Biochemist: The target is the capsular polysaccharide assembling protein CapF C-terminal domain-containing protein from the Microgenomates group.

Target sequence: MKPALLNPTYIRRDKRGDFFEMLNGSNWENLSYGKMKKGAVIGNHYHKKTYVFFFILSGSATVVTLNVKTSAGDSFTLSDNEGIWFEPYVTHAVVFKKESMFLMGKSIAYDKDNPDTYEYMVVEGK

Starting nanobody, numbered sequentially: QVQLQESGGGLVQPGGSLRLSCIASGRTLDTYTVGWFRQVPGKERTFVSGIFFDDGIAYYVNSVKGRFTISRDRAKNTVYLQMNSLKPEDTAVYYCAAFDLSTKKRYWGQGTQVTVSS

Modelled complex:
Amino acid sequence: MKPALLNPTYIRRDKRGDFFEMLNGSNWENLSYGKMKKGAVIGNHYHKKTYVFFFILSGSATVVTLNVKTSAGDSFTLSDNEGIWFEPYVTHAVVFKKESMFLMGKSIAYDKDNPDTYEYMVVEGK
Amino acid sequence: QVQLQESGGGLVQPGGSLRLSCIASGRTLDTYTVGWFRQVPGKERTFVSGIFFDDGIAYYVNSVKGRFTISRDRAKNTVYLQMNSLKPEDTAVYYCAAFDLSTKKRYWGQGTQVTVSS
Repeated sequence: MKPALLNPTYIRRDKRGDFFEMLNGSNWENLSYGKMKKGAVIGNHYHKKTYVFFFILSGSATVVTLNVKTSAGDSFTLSDNEGIWFEPYVTHAVVFKKESMFLMGKSIAYDKDNPDTYEYMVVEGK
Repeated sequence: QVQLQESGGGLVQPGGSLRLSCIASGRTLDTYTVGWFRQVPGKERTFVSGIFFDDGIAYYVNSVKGRFTISRDRAKNTVYLQMNSLKPEDTAVYYCAAFDLSTKKRYWGQGTQVTVSS
């Protein structure tokens, strides 16, 4: 299965501001956010059991994917309030086009002794 | 909408070099991410290298790192792929793709054949 592009599941805009629902109806055991500088590269790994969603809250990035079982590779560009979902065995790397904030969720809690993370270099920036 | 035309493919010996060009017309690429993909018959098209057209930040899949260089010329609305130290496994049809950051539409060129063979 190719990675799936994600949009907010609900958006409310009114005089108070904007509200974005990024996911609804899923169970997630890890939630992280971060801020990355222009040109930063993160990822270059895959998981054997963990599903990952990744959203750009503000900014822009290109996501490069490679399915390690099929060798299928692609790239996707994300900007404000856009995301992507990674299934197991899809190595992924994120190249930030500009200073960005992102949200990341994982279906399995991080376990330091068995992190379900396998390095696989897809992209090198610079 | 943008139209892309690739050129520069051909037959080359292992260790040789080729320079691919992707000329865009219809719109400037200023708000685009541009990349090169390649496809071997019977396999899916796969990503090779990309560049943010406005500032020139480039990125590469590991298999071509150090051998391929992507670059752009904003004045000519053109993206290049310099391919050095070519190997038989680099043999493929190479496609230029432009991704419009604002509309999320992706546009493809027609492809150019690269053959690395003794």

Structural biologist: All structures and binding changes here are computational predictions, not observations.

Biochemist: What happens when the binder's Asp54, in CDR2, changes to Tyr?

Structural biologist: That is expected to hurt greatly. Asp54 forms a salt bridge with target Lys97, which neutral tyrosine cannot replace, and no reliable pose emerges. The starting design remains the baseline.

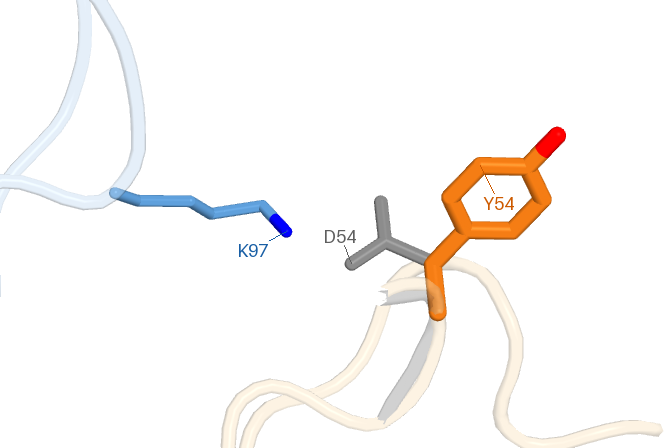
Asp54 to Tyr near target Lys97, overlaid on the baseline pose, with the old side chain gray, the new one orange and target residues blue. Throughout, dashed lines are the polar contacts of just the one model drawn; the description keeps to bonds found in a majority of the models.

Biochemist: And Thr33 to Leu, in CDR1?

Structural biologist: Expect a steep drop in affinity. Thr33 only grazes target Thr62 and Thr77, yet with leucine the complex becomes uncertain. The larger side chain may not fit.

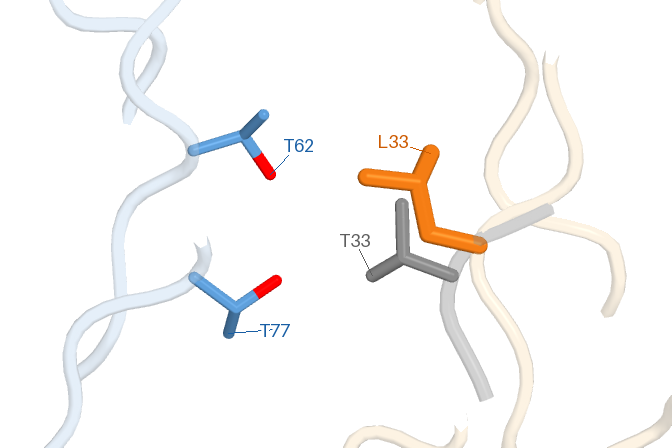
Thr33 to Leu beside target Thr62 and Thr77.

Biochemist: What about Thr33 to Ser?

Structural biologist: It is expected to make little difference, so the baseline stands. Serine stays small and polar and still brushes target Thr62, while binder Asp55 gains a salt bridge to target Lys97.

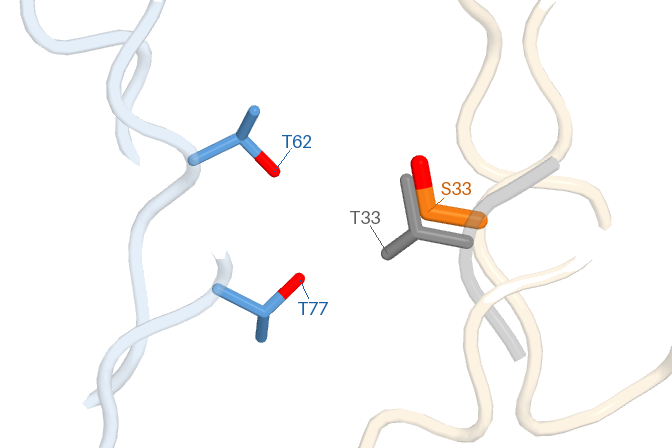
Thr33 to Ser beside target Thr62 and Thr77.

Biochemist: In CDR3, Leu101 to Ile?

Structural biologist: This is expected to enhance affinity greatly, and becomes the baseline. Leucine rests against target Thr77 and Lys97, isoleucine against Thr77 alone. Binder Thr33 gains a hydrogen bond to target Thr77, Asp55 a salt bridge to target Lys97, and framework Arg45 a backbone bond to target Gly73. A few contacts disappear, but the different branching may let neighbours settle better.

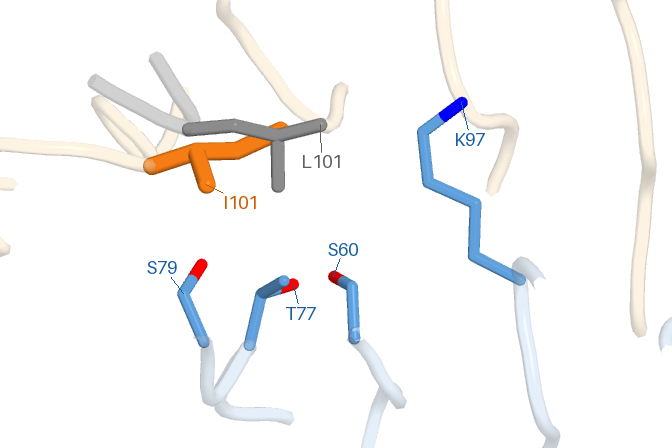
Leu101 to Ile with target Thr77 and Lys97.

Biochemist: Phe52 to Tyr with Tyr59 to Gln, both in CDR2?

Structural biologist: Together they are expected to hurt badly. In the baseline, Phe52 lies against target Thr62 and Lys97, while Tyr59 hydrogen-bonds to Thr62 and covers Val64 and Val95. The candidate has no dependable pose, and either change could be responsible.

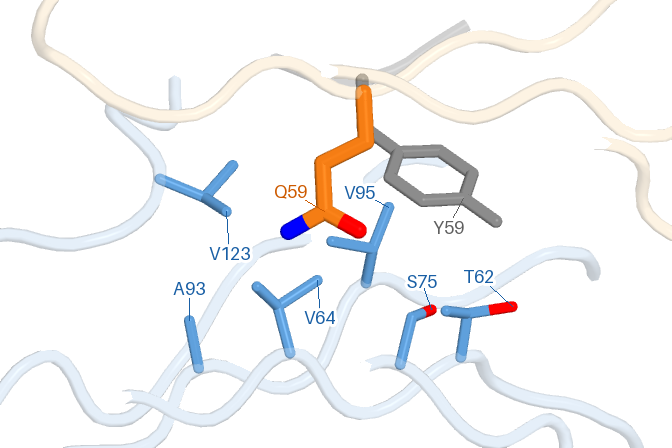
Tyr59 to Gln near target Thr62, Val64 and Val95, overlaid on the baseline pose.

Biochemist: Then Tyr59 to Gln alone?

Structural biologist: That too is expected to reduce affinity sharply, leaving the placement unresolved. Glutamine can hydrogen-bond, but probably cannot replace a ring covering the target's valines. This change could account for the previous result by itself.

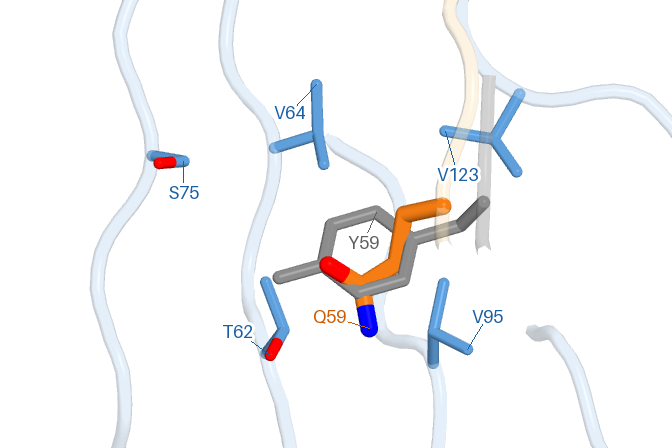
Tyr59 to Gln with target Thr62, Val64 and Val95.

Biochemist: Thr33 to Val, plus Arg106 to Asn in CDR3?

Structural biologist: The pair is expected to hurt severely. Valine lacks the hydroxyl that bonds to target Thr77, and asparagine lacks the charge that pairs with target Asp74. No trustworthy pose results, and the two effects cannot be separated.

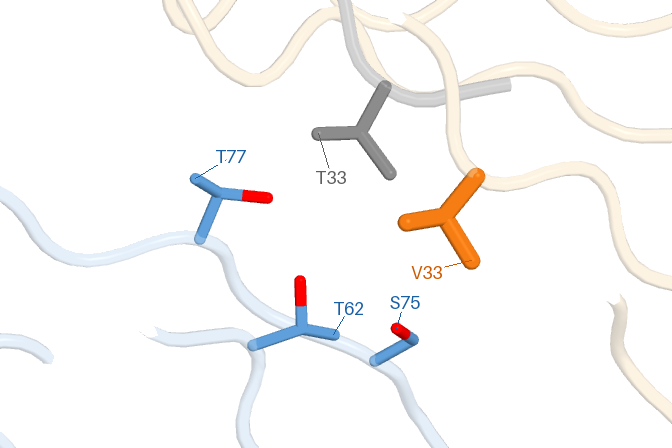
Thr33 to Val near target Thr62 and Thr77.

Biochemist: Phe52 to Met with Ile101 to Tyr?

Structural biologist: A large loss of affinity is expected. The ring against target Thr62 and Lys97 goes, and a bulky one arrives beside target Thr77. Either might disturb the fit, but the complex is too uncertain to say.

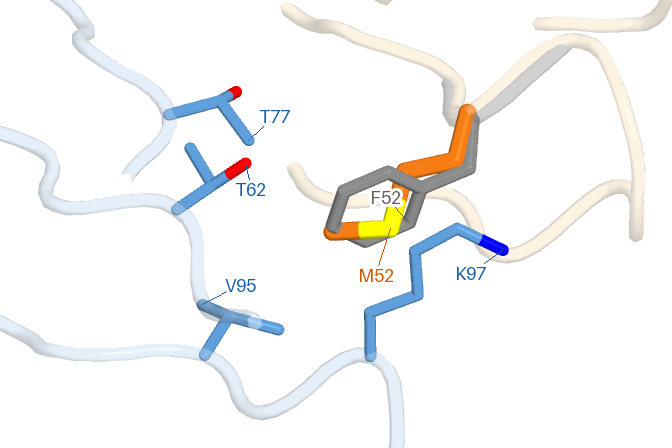
Phe52 to Met near target Thr62 and Lys97, overlaid on the baseline pose.

Biochemist: How does Asp54 to Tyr fare with Ile101 present?

Structural biologist: Again it is expected to hurt greatly, with no credible pose. Giving up the salt bridge to target Lys97 appears costly in both backgrounds.

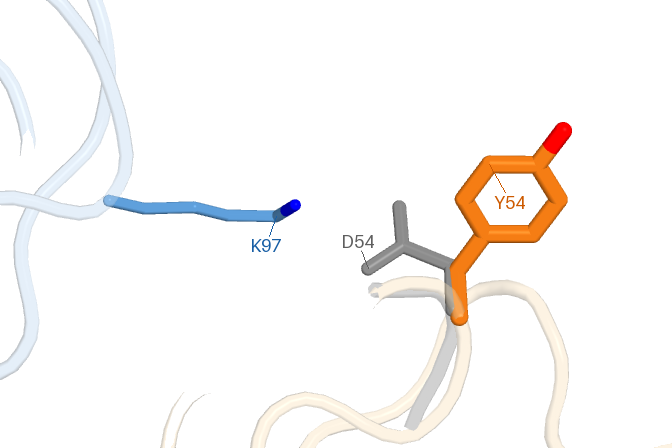
Asp54 to Tyr near target Lys97, overlaid on the baseline pose.

Biochemist: Phe52 to Tyr, now with Phe99 to Glu in CDR3?

Structural biologist: This candidate is expected to help, and takes over as the baseline. Tyr52 stays against target Lys97 and adds a hydrogen bond to Thr62, while binder Tyr59 loses its own bond there. Glu99 gives up phenylalanine's packing on target Phe76 and Thr77. Binder Lys104 gains a hydrogen bond to target Thr77 as Thr33 loses one. Polar groups may suit these threonines, but neither change earns sole credit.

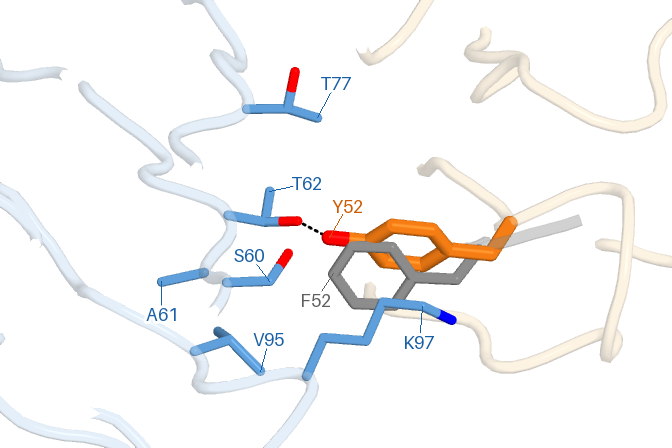
Phe52 to Tyr with target Thr62 and Lys97.

Biochemist: Ile101 to Glu and Ser102 to Gln, both in CDR3?

Structural biologist: They are expected to reduce affinity. Isoleucine by now only skims target Thr77 and Ser79, whereas glutamate packs against Thr77 and forms a salt bridge with Lys97. However, binder Asp55 loses its bridge to that lysine, and Lys104 its bonds to target Thr77. Gln102 also drops serine's faint contact with target Glu82. The new bridge may merely displace an existing one.

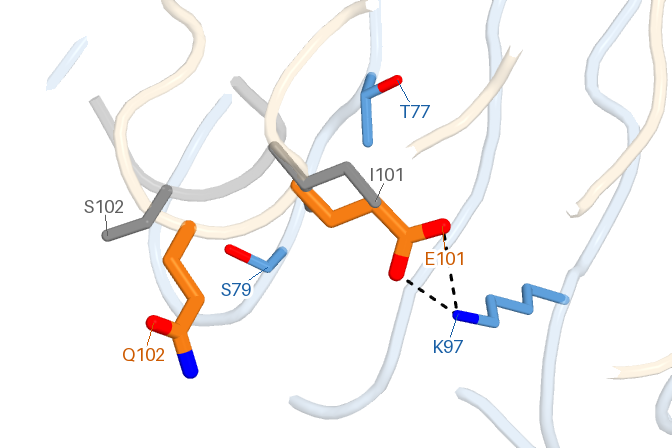
Ile101 to Glu and Ser102 to Gln with target Thr77, Ser79 and Lys97.

Biochemist: Back in CDR2, Asp55 to Arg with Ile57 to Phe?

Structural biologist: Those are expected to hurt considerably, and the binder finds no convincing position. Ile57 only grazes target Lys38 and Lys97, while Asp55 pairs with Lys97. Arginine there would plausibly be repelled.

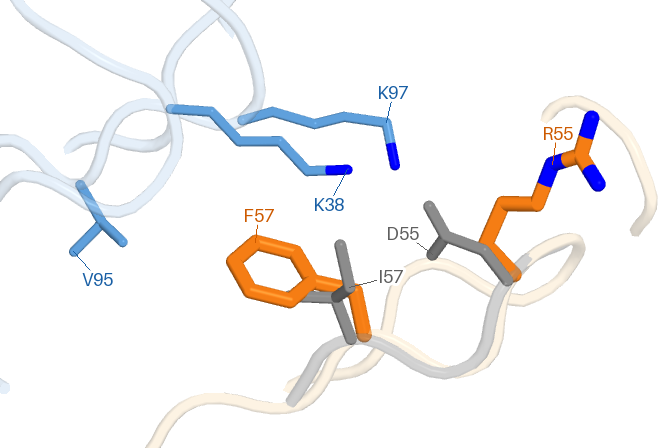
Asp55 to Arg and Ile57 to Phe near target Lys38 and Lys97, overlaid on the baseline pose.

Biochemist: And Ile57 to Phe with Ser102 to Asp?

Structural biologist: Here the changes are expected to enhance affinity, giving a new baseline. Phe57 spreads across target Lys38, Gly39, Val95 and Lys97, while Asp102, like serine, hardly meets target Glu82. The ring is the likelier contributor, though it is not isolated. This also casts suspicion on Arg55 in the previous candidate.

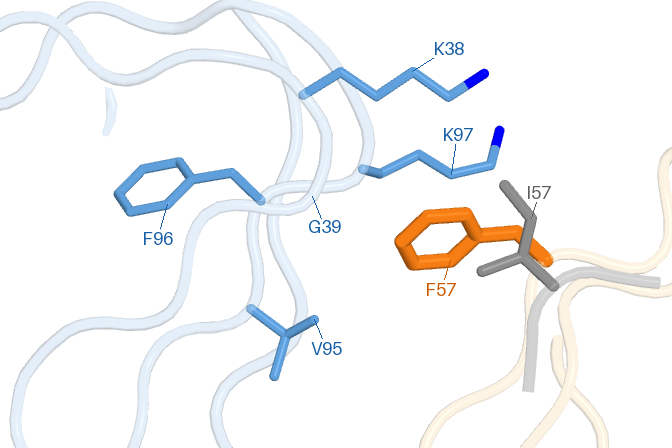
Ile57 to Phe with target Lys38, Gly39, Val95 and Lys97.

Biochemist: Asp55 to Gln with Phe57 to Leu?

Structural biologist: The combination is expected to hurt. Gln55 trades the salt bridge for packing and a hydrogen bond to the backbone of target Lys97. Leu57 only brushes target Gly39 and Phe96. Lost charge and reduced coverage may both matter.

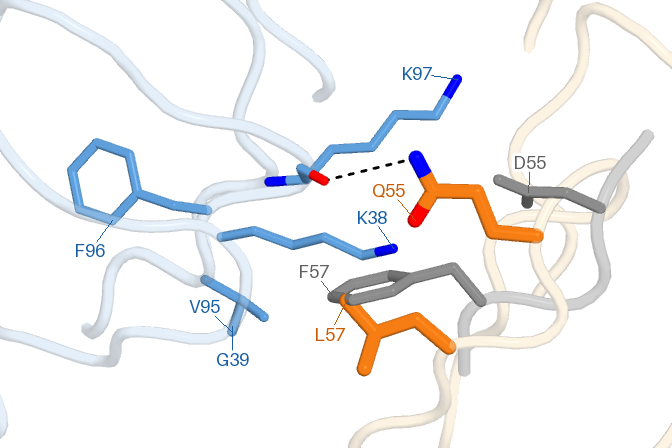
Asp55 to Gln and Phe57 to Leu with target Gly39, Phe96 and Lys97.

Biochemist: Tyr52 to Thr on its own?

Structural biologist: Affinity is expected to fall. Threonine touches and hydrogen-bonds to target Lys97, but the bond to Thr62 goes, and binder Phe57 slips off target Lys38. Despite new hydrogen bonds elsewhere, a short side chain seems to fill this site less well.

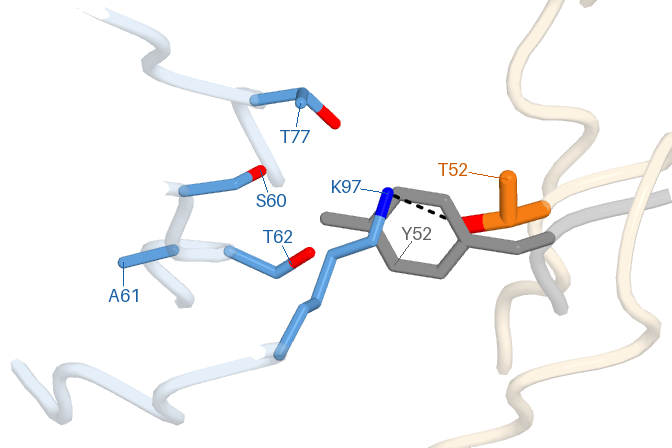
Tyr52 to Thr with target Thr62 and Lys97.

Biochemist: Phe57 to Tyr with Arg106 to Asn?

Structural biologist: This is expected to reduce affinity substantially. Tyr57 bonds to the backbones of target Gly39 and Lys126 but leaves Lys38 and Lys97. Asn106 makes no lasting contact, forfeiting arginine's salt bridge to target Asp74 and backbone bond to Ser75. Both candidates with Asn106 fare very poorly, though each carries another change.

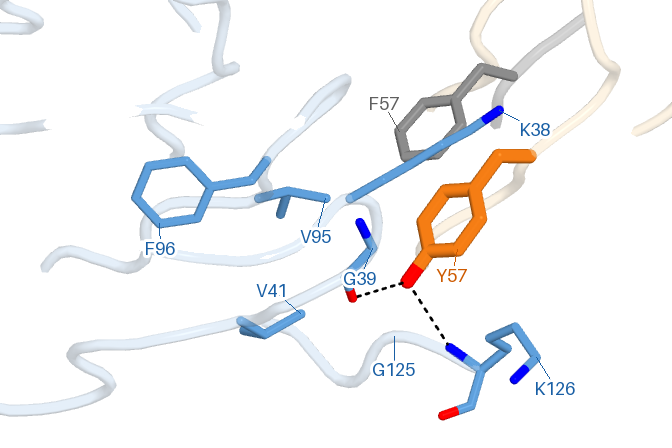
Phe57 to Tyr with target Lys38, Gly39, Val95 and Lys126.

Biochemist: Tyr52 to His with Glu99 to Lys?

Structural biologist: These are expected to hurt heavily, and no clear pose remains. In the baseline, Tyr52 hydrogen-bonds to target Thr62, and Glu99 to target Thr77. Histidine's shorter reach or the charge reversal could undo that arrangement.

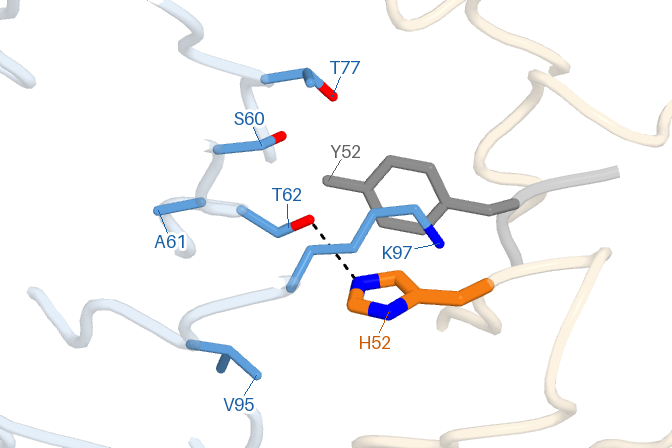
Tyr52 to His near target Thr62, Thr77 and Lys97.

Biochemist: Which design comes out best overall?

Structural biologist: The one carrying Phe52 to Tyr, Ile57 to Phe, Phe99 to Glu, Leu101 to Ile and Ser102 to Asp. It is expected to enhance affinity greatly over the start, and its interface is predicted with confidence.

Final sequence: QVQLQESGGGLVQPGGSLRLSCIASGRTLDTYTVGWFRQVPGKERTFVSGIYFDDGFAYYVNSVKGRFTISRDRAKNTVYLQMNSLKPEDTAVYYCAAEDIDTKKRYWGQGTQVTVSS

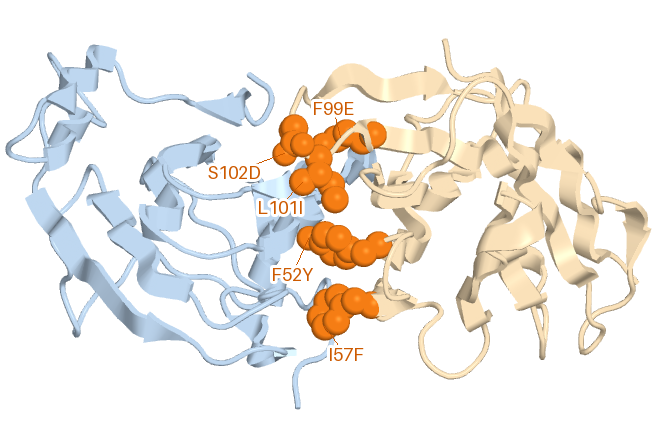
The final complex, with the target pale blue, the binder pale orange and side chains that differ from the start as orange spheres.

Biochemist: So what does this target want from a binder?

Structural biologist: The predictions favor aromatic rings in CDR2: Tyr52 at target Thr62 and Lys97, Phe57 across Lys38, Gly39 and Val95, and Tyr59 over Val64. They favor acidic residues at binder positions 54 and 55, near target Lys97, although only Asp55 holds that bridge in the final model.

Around target Thr77, they favor a small polar residue at 33, isoleucine at 101 and, alongside Tyr52, glutamate at 99. Binder Lys104 and Arg106 supply positive charges for target Glu82 and Asp74. The unchanged framework contributes too, with Phe37 and Phe47 against target Asp74 and backbone bonds to Gly73.

The clearest things to avoid are leucine at 33, threonine at 52, tyrosine at 54 and glutamine at 59. Paired changes also argue, less firmly, against positive charge at 55 or 99 and against losing Arg106.